Design review of a nanobody against Cucurbita ubiquitin domain-containing protein 7SL RNA2-like

Target sequence: MTTPPPSTTTTTPTTTTAAVMVATSGSSKNKLKVIVQPKFGNSKIPMEVSPTDNVGKLKKELQKLQQRLHFHLPPEGFFFIYDRDVMDEDRSFRWHGVAHSDSIEIFNGSVSGES

Starting nanobody (VHH) sequence: QVQLQESGGGLVQAGGSLRLSCAASGRTFNIAFMGWYRQAPGKERELVATIYAKGRTDYADSVRGRFTIARDNAKNTVYLQMNSLNPEDTAVYYCNAGQLDYSTGTLKMYWGQGTQVTVSS

The target is the Cucurbita ubiquitin domain-containing protein 7SL RNA2-like, or possibly one domain of it. All structures and binding outcomes here are computed, and none comes from an assay. Residues are numbered sequentially along each chain, without an antibody numbering scheme.

The site on the target includes strands carrying Phe79, Ile81, Glu105, Phe107 and Asn108, with the loop residue Lys39 nearby. It also takes in a largely acidic loop from Asp83 to Asp88, the helical residue Trp95, and a loop from Ser110 to Glu114. In the starting binder, CDR3 lies against the strands through Leu100, Tyr102, Gly105 and Leu107. CDR2 meets the acidic loop through Tyr52, Ala53, Lys54 and Arg56. The binder's Phe33, in CDR1, and its framework residues Tyr37 and Leu47 touch target Val111 to Gly113.

1. G105A adds a methyl group to a CDR3 glycine whose backbone hydrogen-bonds to that of target Asn108. The variant is classed as neutral for predicted affinity, and the starting design stays. Ala105 keeps the backbone bond and touches target Lys39 and Phe107, while binder Tyr102 loses its hydrogen bond to target Glu105. The added contact may be too small to matter, or may be offset by that loss.

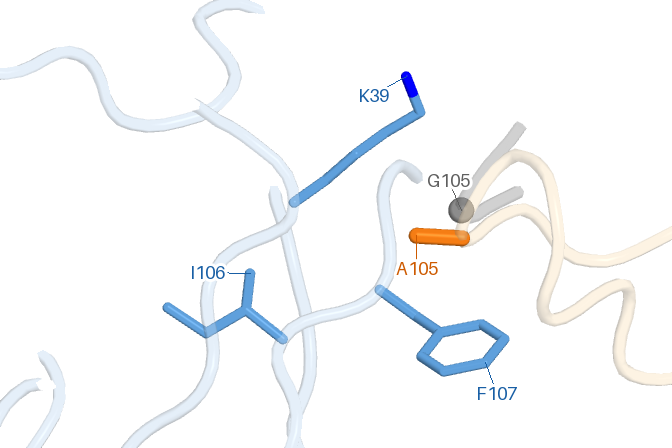
G105A is shown with the old residue in gray, the new side chain in orange, and target Lys39, Ile106 and Phe107 in blue. The close-ups each come from a single predicted structure, whose polar contacts are dashed; the text goes by what most predictions agree on, which may be fewer bonds.

2. L107H puts a polar ring in place of a CDR3 leucine that rests on target Phe79. Predicted binding is on par with that of the starting design, and the change is dropped. The histidine still meets Phe79, reaches target Gly109 and hydrogen-bonds to the target backbone at Asn108 and Ser110. These gains may be cancelled elsewhere, as binder Arg56 leaves target Trp95 and binder Tyr102 loses its bond to target Glu105.

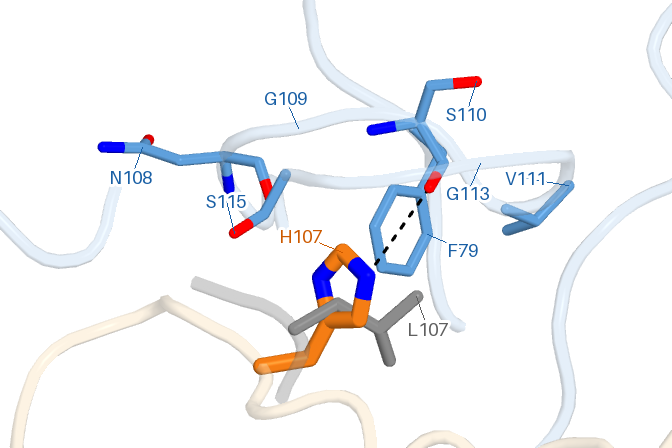
L107H is shown among target residues including Phe79, Asn108, Gly109 and Ser110.

3. R56D reverses the charge of a CDR2 arginine that forms a salt bridge with target Asp88, lies against target Trp95 and hydrogen-bonds to the backbone of target Val86. The calculation estimates that this greatly diminishes binding, so the arginine stays. No reliable pose emerges from which to read new contacts. A carboxylate facing the acidic loop probably turns attraction into repulsion.

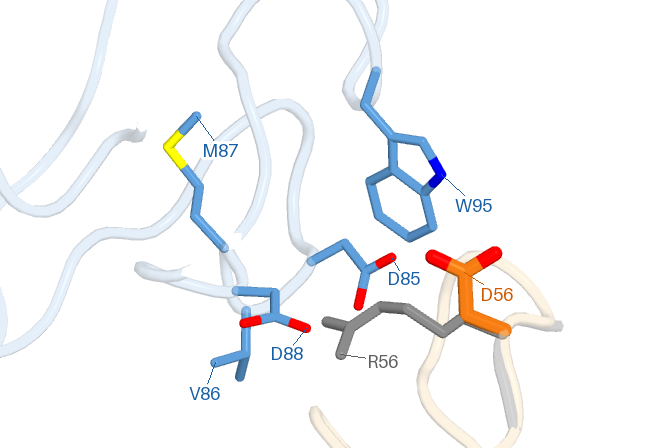
R56D is laid onto the earlier design's pose, near target Val86, Asp88 and Trp95.

4. G105Y places a large aromatic side chain on the CDR3 glycine that pairs with the backbone of target Asn108. The prediction classes it as affinity-enhancing, and it becomes the best design so far. Tyr105 preserves the pairing and lies against target Lys39 and Phe107. Alanine reaches the same residues, but the ring presumably covers more of them, and here the hydrogen bond from binder Tyr102 survives.

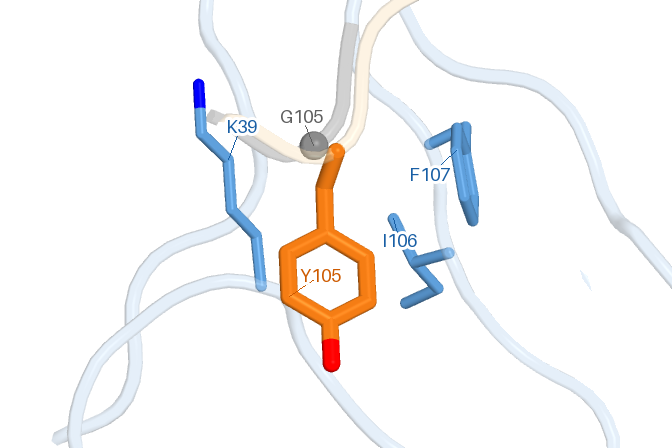
G105Y is shown beside target Lys39, Ile106 and Phe107.

5. L100Y enlarges a CDR3 leucine that now sits against target Ile81, Arg84 and Phe107. Predicted binding is far worse than that of the best design so far, and the leucine stays. The tyrosine keeps those partners, adds target Val86 and hydrogen-bonds to the backbones of Arg84 and Val86. However, binder Phe33, Tyr52 and Ala53 lose their packing against target Val111, Val86 and Asp85, respectively. The ring seems too bulky here, making its own contacts at its neighbours' expense.

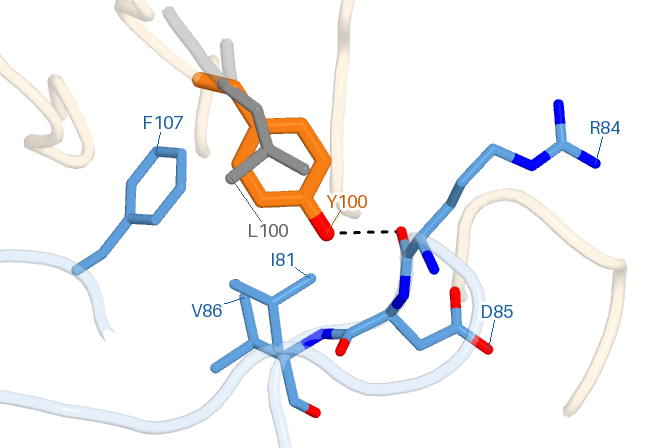
L100Y is shown with target Ile81, Arg84, Val86 and Phe107.

6. A53V+M109H changes a CDR2 alanine that touches target Asp85 and bonds to it through the backbone, and a CDR3 methionine that only grazes target Gly113. The pair is estimated to boost binding, and both changes are carried forward. Val53 still touches Asp85, though binder positions 53 and 54 lose their backbone bonds to it. Binder His109 and Trp111 settle against Gly113, binder Phe33 gains target Val86, and binder Asp58 comes near the like-charged target Asp88. Closer packing may outweigh the polar costs, but neither change can be credited alone.

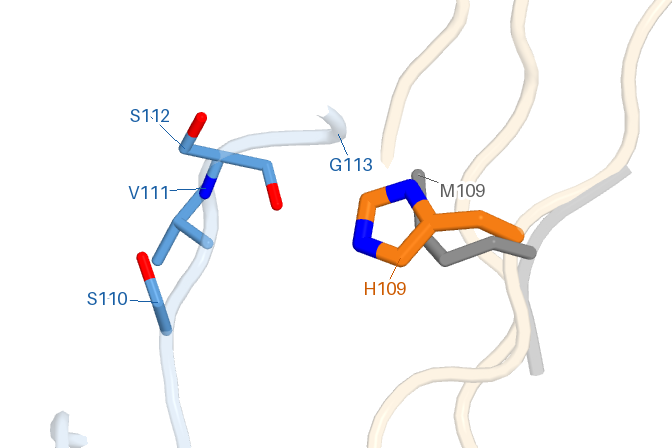
M109H is shown beside target Ser110 to Gly113, with the old binder laid onto the new pose.

7. A32M+Y102W alters a CDR1 alanine at the fringe of target Arg84 to Val86, and a CDR3 tyrosine that lies on target Glu105 and Phe107 and hydrogen-bonds to the glutamate. The variant is classed as reducing predicted affinity and is set aside. Met32 remains peripheral, and Trp102 keeps the packing without the hydrogen bond. Despite some gains elsewhere, binder Phe33 loses target Val86, and binder Leu100 trades target Arg84 for Phe79. The larger indole may unsettle CDR3, though the methionine could also contribute.

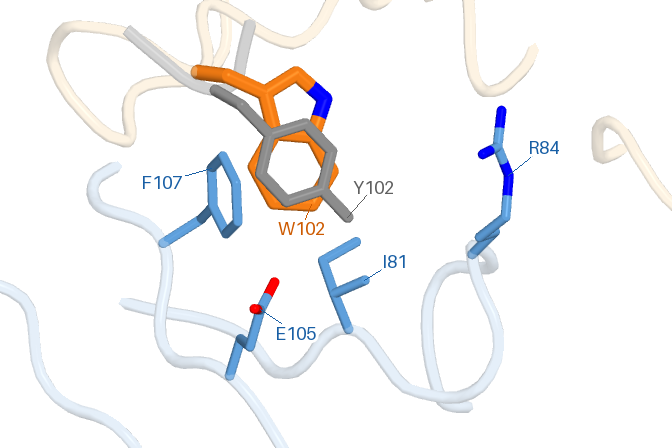
Y102W is shown with target Ile81, Arg84, Glu105 and Phe107.

8. L100D puts a short, charged side chain where the binder's leucine meets target Ile81, Arg84 and Phe107. Computed binding is far worse than that of the best design so far, and the change is dropped. The binder cannot be placed on the target with confidence. Burying a carboxylate against isoleucine and phenylalanine likely costs more than the nearby arginine can repay.

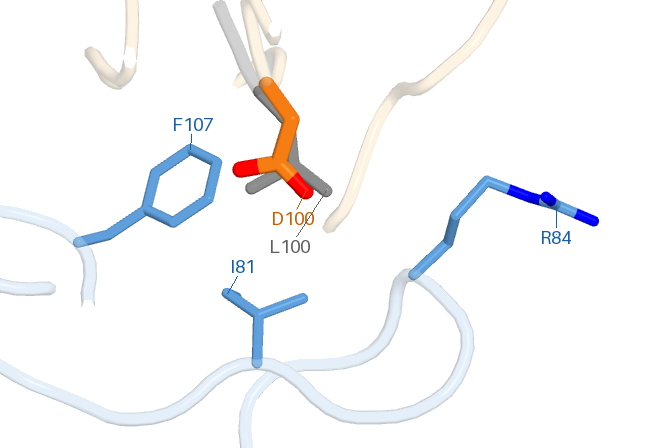
L100D is laid onto the earlier design's pose, beside target Ile81, Arg84 and Phe107.

9. F33L trims a CDR1 phenylalanine that contacts target Val86 and Val111. The calculation estimates stronger binding, and the change joins the best design so far. Leu33 hardly reaches either residue, but binder His109 gains a hydrogen bond to the backbone of Val111 and a contact with target Ser112. Binder Asp58 is also no longer close to target Asp88. The smaller side chain may let the surrounding interface seat more comfortably.

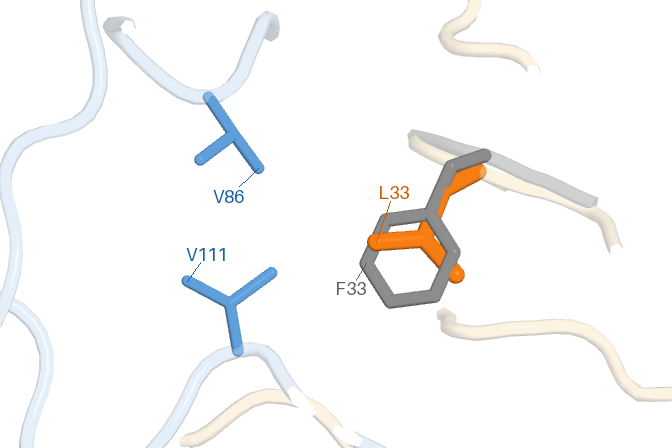
F33L is shown with target Val86 and Val111.

10. Y102N+L107A shrinks two CDR3 residues, the tyrosine on target Glu105 and Phe107 and the leucine on target Phe79 and Val111. The prediction classes the pair as affinity-reducing, and neither is kept. Asn102 only brushes Phe107, and Ala107 scarcely reaches either phenylalanine. Binder Leu33 gains Val111, while binder Leu100 loses target Arg84. Reduced cover of the hydrophobic strands is the likely cause, with each change's share unknown.

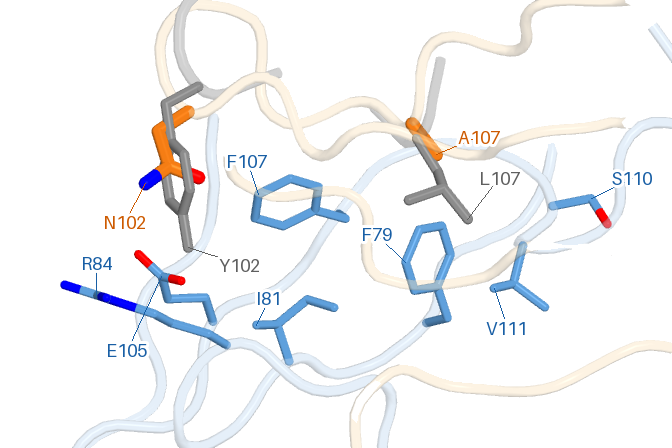
Y102N+L107A is shown with target Phe79, Glu105, Phe107 and Val111.

11. N30L+D101E changes a CDR1 asparagine that grazes target Arg84 and a CDR3 aspartate that grazes target Phe107. Predicted binding matches that of the best design so far, which is retained. Leu30 now rests against Arg84, while Glu101 stays as marginal as the aspartate. Both probably lie at the rim, where an added contact buries little surface.

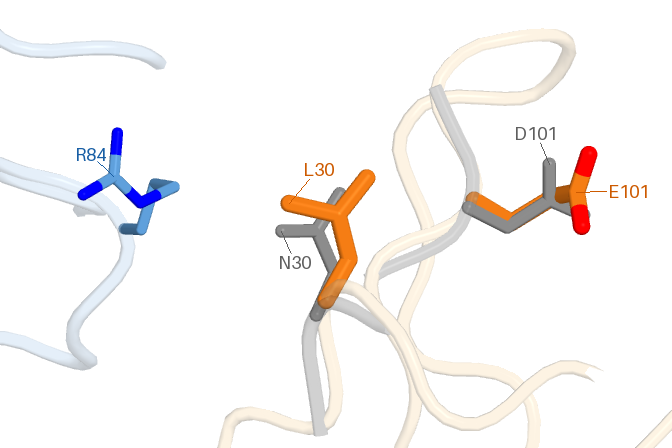
N30L+D101E is shown with target Arg84.

12. D101R reverses the charge of that same binder aspartate, at the edge of target Phe107. Binding is estimated to be essentially unchanged, and the aspartate stays. The arginine also makes almost no contact. Elsewhere, binder Tyr52 gains target Val111 and binder Arg56 loses target Trp95. Tolerance of either charge suggests that this side chain faces solvent.

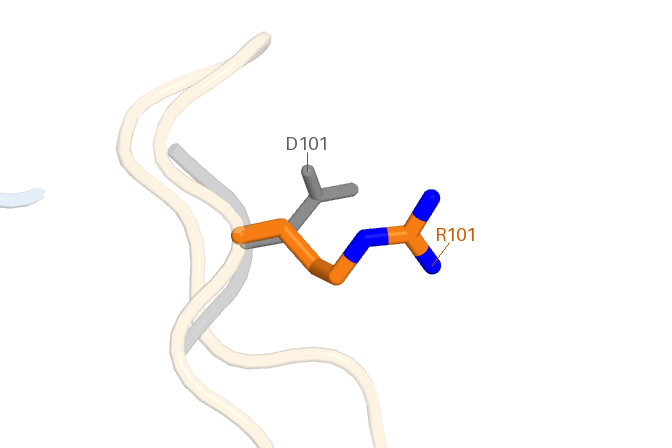
D101R is shown with no target residue near enough to be drawn.

13. Y105L+L107F replaces the CDR3 tyrosine on target Lys39 and Phe107 and the CDR3 leucine on target Phe79 and Val111. The variant is classed as lowering predicted affinity and is discarded. Leu105 keeps the tyrosine's partners and its backbone bond to target Asn108. The new phenylalanine adds target Val86, and binder His109 gains a bond to the backbone of target Ser110. The contacts do not explain the decline, and either change could be responsible.

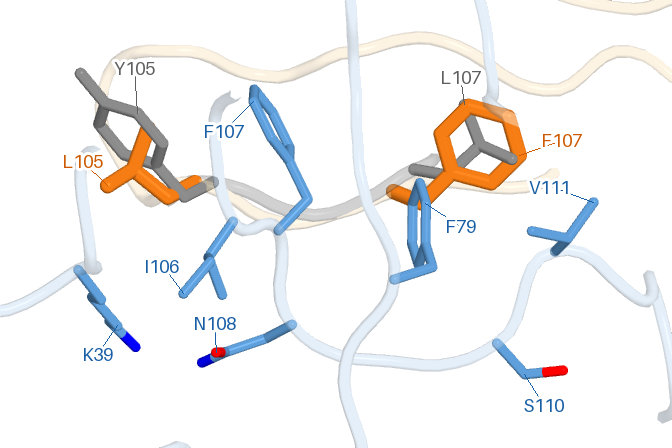
Y105L+L107F is shown with target Lys39, Phe79, Phe107, Asn108 and Val111.

14. L100I moves the branch point of the binder side chain that sits against target Ile81, Arg84 and Phe107. Modelled binding is on par with that of the best design so far, so the leucine remains. Isoleucine touches the same residues. Set beside the tyrosine and aspartate variants, this suggests that moderate size and hydrophobicity matter more here than exact shape.

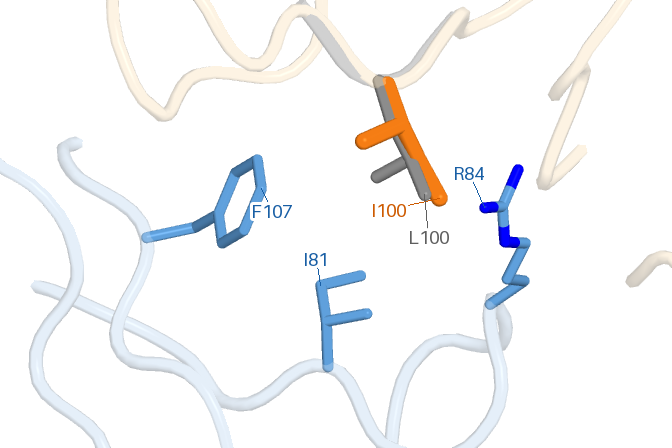
L100I is shown against target Ile81, Arg84 and Phe107.

15. Y102F+Y105K removes the CDR3 hydroxyl that bonds to target Glu105 and replaces the ring lying on target Lys39 and Phe107. The calculation estimates no real change in binding, and the pair is not adopted. Phe102 keeps its packing and adds target Ile81. Lys105 retains the tyrosine's contacts, forms a salt bridge with target Glu105 and bonds to the backbone of target Pro38, while binder Arg56 loses target Trp95. The salt bridge may make up for the missing hydrogen bond, or that bond may matter little.

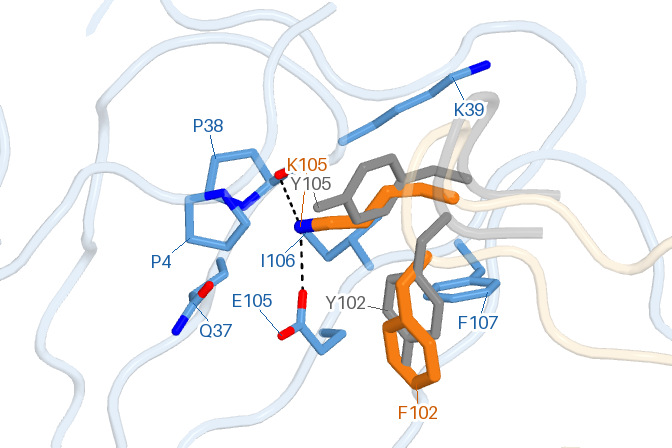
Y102F+Y105K is shown with target Pro38, Lys39, Glu105 and Phe107.

16. K54R+Y105H changes a CDR2 lysine that touches target Asp83 and Asp85, forming a salt bridge with the former, and the CDR3 tyrosine on target Lys39 and Phe107. The prediction classes the variant as affinity-neutral, and it is not carried forward. Arg54 keeps the salt bridge and the Asp85 contact, while His105 keeps the tyrosine's packing and backbone bond. Each plausibly preserves what is useful, a positive charge in one place and enough bulk in the other.

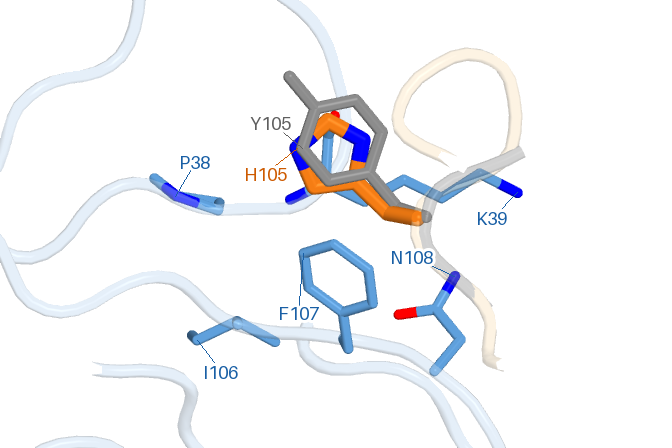
Y105H is shown with target Pro38, Lys39, Phe107 and Asn108.

17. L100I+D101K alters the binder leucine on target Ile81, Arg84 and Phe107, along with the adjacent aspartate that skims Phe107. Predicted binding is level with that of the best design so far, which stands. Ile100 holds the same partners, and Lys101 hardly touches the target. Since L100I alone is also predicted to be neutral, the lysine appears to add nothing.

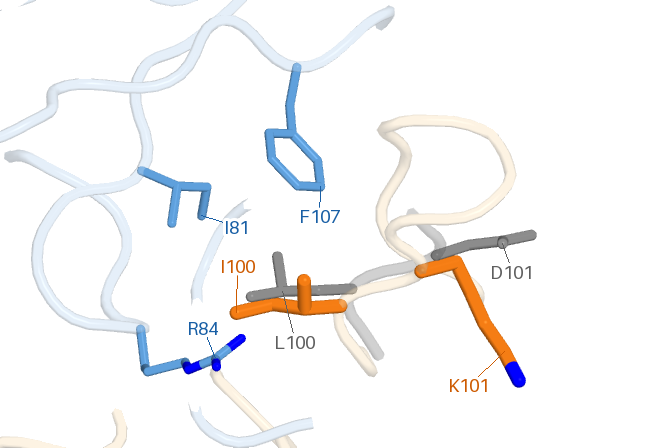
L100I+D101K is shown with target Ile81, Arg84 and Phe107.

18. Y105F takes the hydroxyl off the binder tyrosine that lies on target Lys39 and Phe107. The change is estimated to leave binding about the same, and the tyrosine is kept. Phe105 maintains those contacts and the backbone bond to target Asn108, and also touches target Phe40. The benefit of tyrosine over glycine therefore probably comes from packing, with little owed to the hydroxyl.

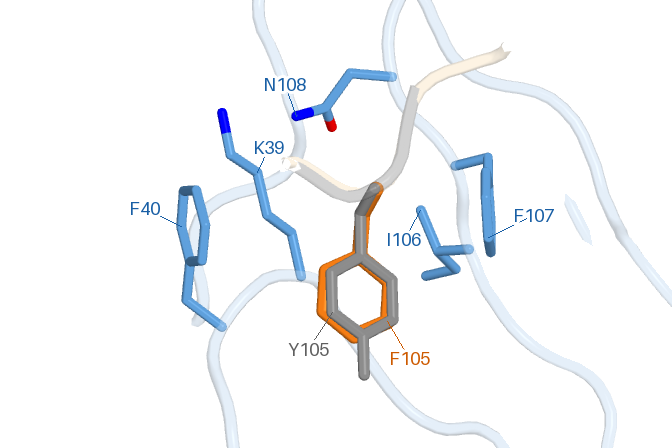
Y105F is shown with target Lys39, Phe40, Phe107 and Asn108.

19. R56K substitutes lysine for the CDR2 arginine that engages target Asp88, Trp95 and the backbone of Val86. The variant is classed as neutral for predicted affinity, and the arginine stays. Lys56 keeps the contact and salt bridge with Asp88 but gives up the others. Together with R56D, this points to positive charge as the main requirement at this position.

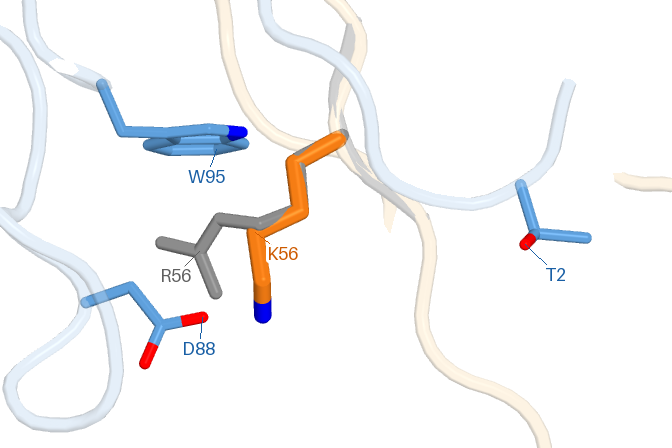
R56K is shown near target Asp88 and Trp95, with the old binder laid onto the new pose.

The best design overall is variant 9, which carries F33L+A53V+G105Y+M109H. It is predicted to bind far better than the starting design, and its interface is modelled with confidence.

Final sequence: QVQLQESGGGLVQAGGSLRLSCAASGRTFNIALMGWYRQAPGKERELVATIYVKGRTDYADSVRGRFTIARDNAKNTVYLQMNSLNPEDTAVYYCNAGQLDYSTYTLKHYWGQGTQVTVSS

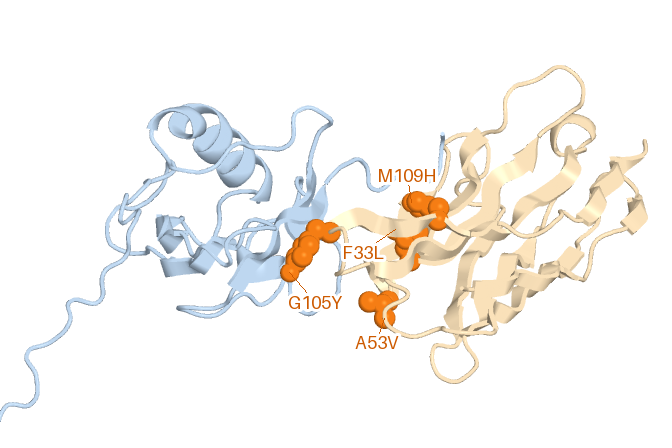
The whole final complex is shown with the target in pale blue, the binder in pale orange, and the side chains that differ from the start as orange spheres.

On the target's strands, the predictions favor well-fitted hydrophobic cover from CDR3. Binder position 100 wants a medium aliphatic side chain, leucine or isoleucine, against target Ile81 and Phe107. Binder position 105 wants a sizeable side chain over target Lys39 and Phe107: tyrosine and phenylalanine serve alike, and histidine and lysine are tolerated within paired changes. Binder Tyr102 and Leu107 are reasonable defaults, though the evidence against their replacements comes only from pairs.

At the acidic loop, the predictions favor arginine or lysine at binder position 56, facing target Asp88, and either residue at binder position 54 keeps the salt bridge to target Asp83. They also favor leucine over phenylalanine at binder position 33, and binder Val53 and His109 taken together, with the histidine lying along target Val111 to Gly113. The changes tried at binder positions 30 and 101 offer no predicted gain.

The clearest things to avoid are a negative charge at binder position 56 or 100 and a ring as bulky as tyrosine at 100. Shrinking binder positions 102 and 107 together is also disfavored, as are A32M+Y102W and Y105L+L107F. Added contacts alone do not ensure better predicted binding on this target, so each side chain is best judged along with what its neighbours gain or lose.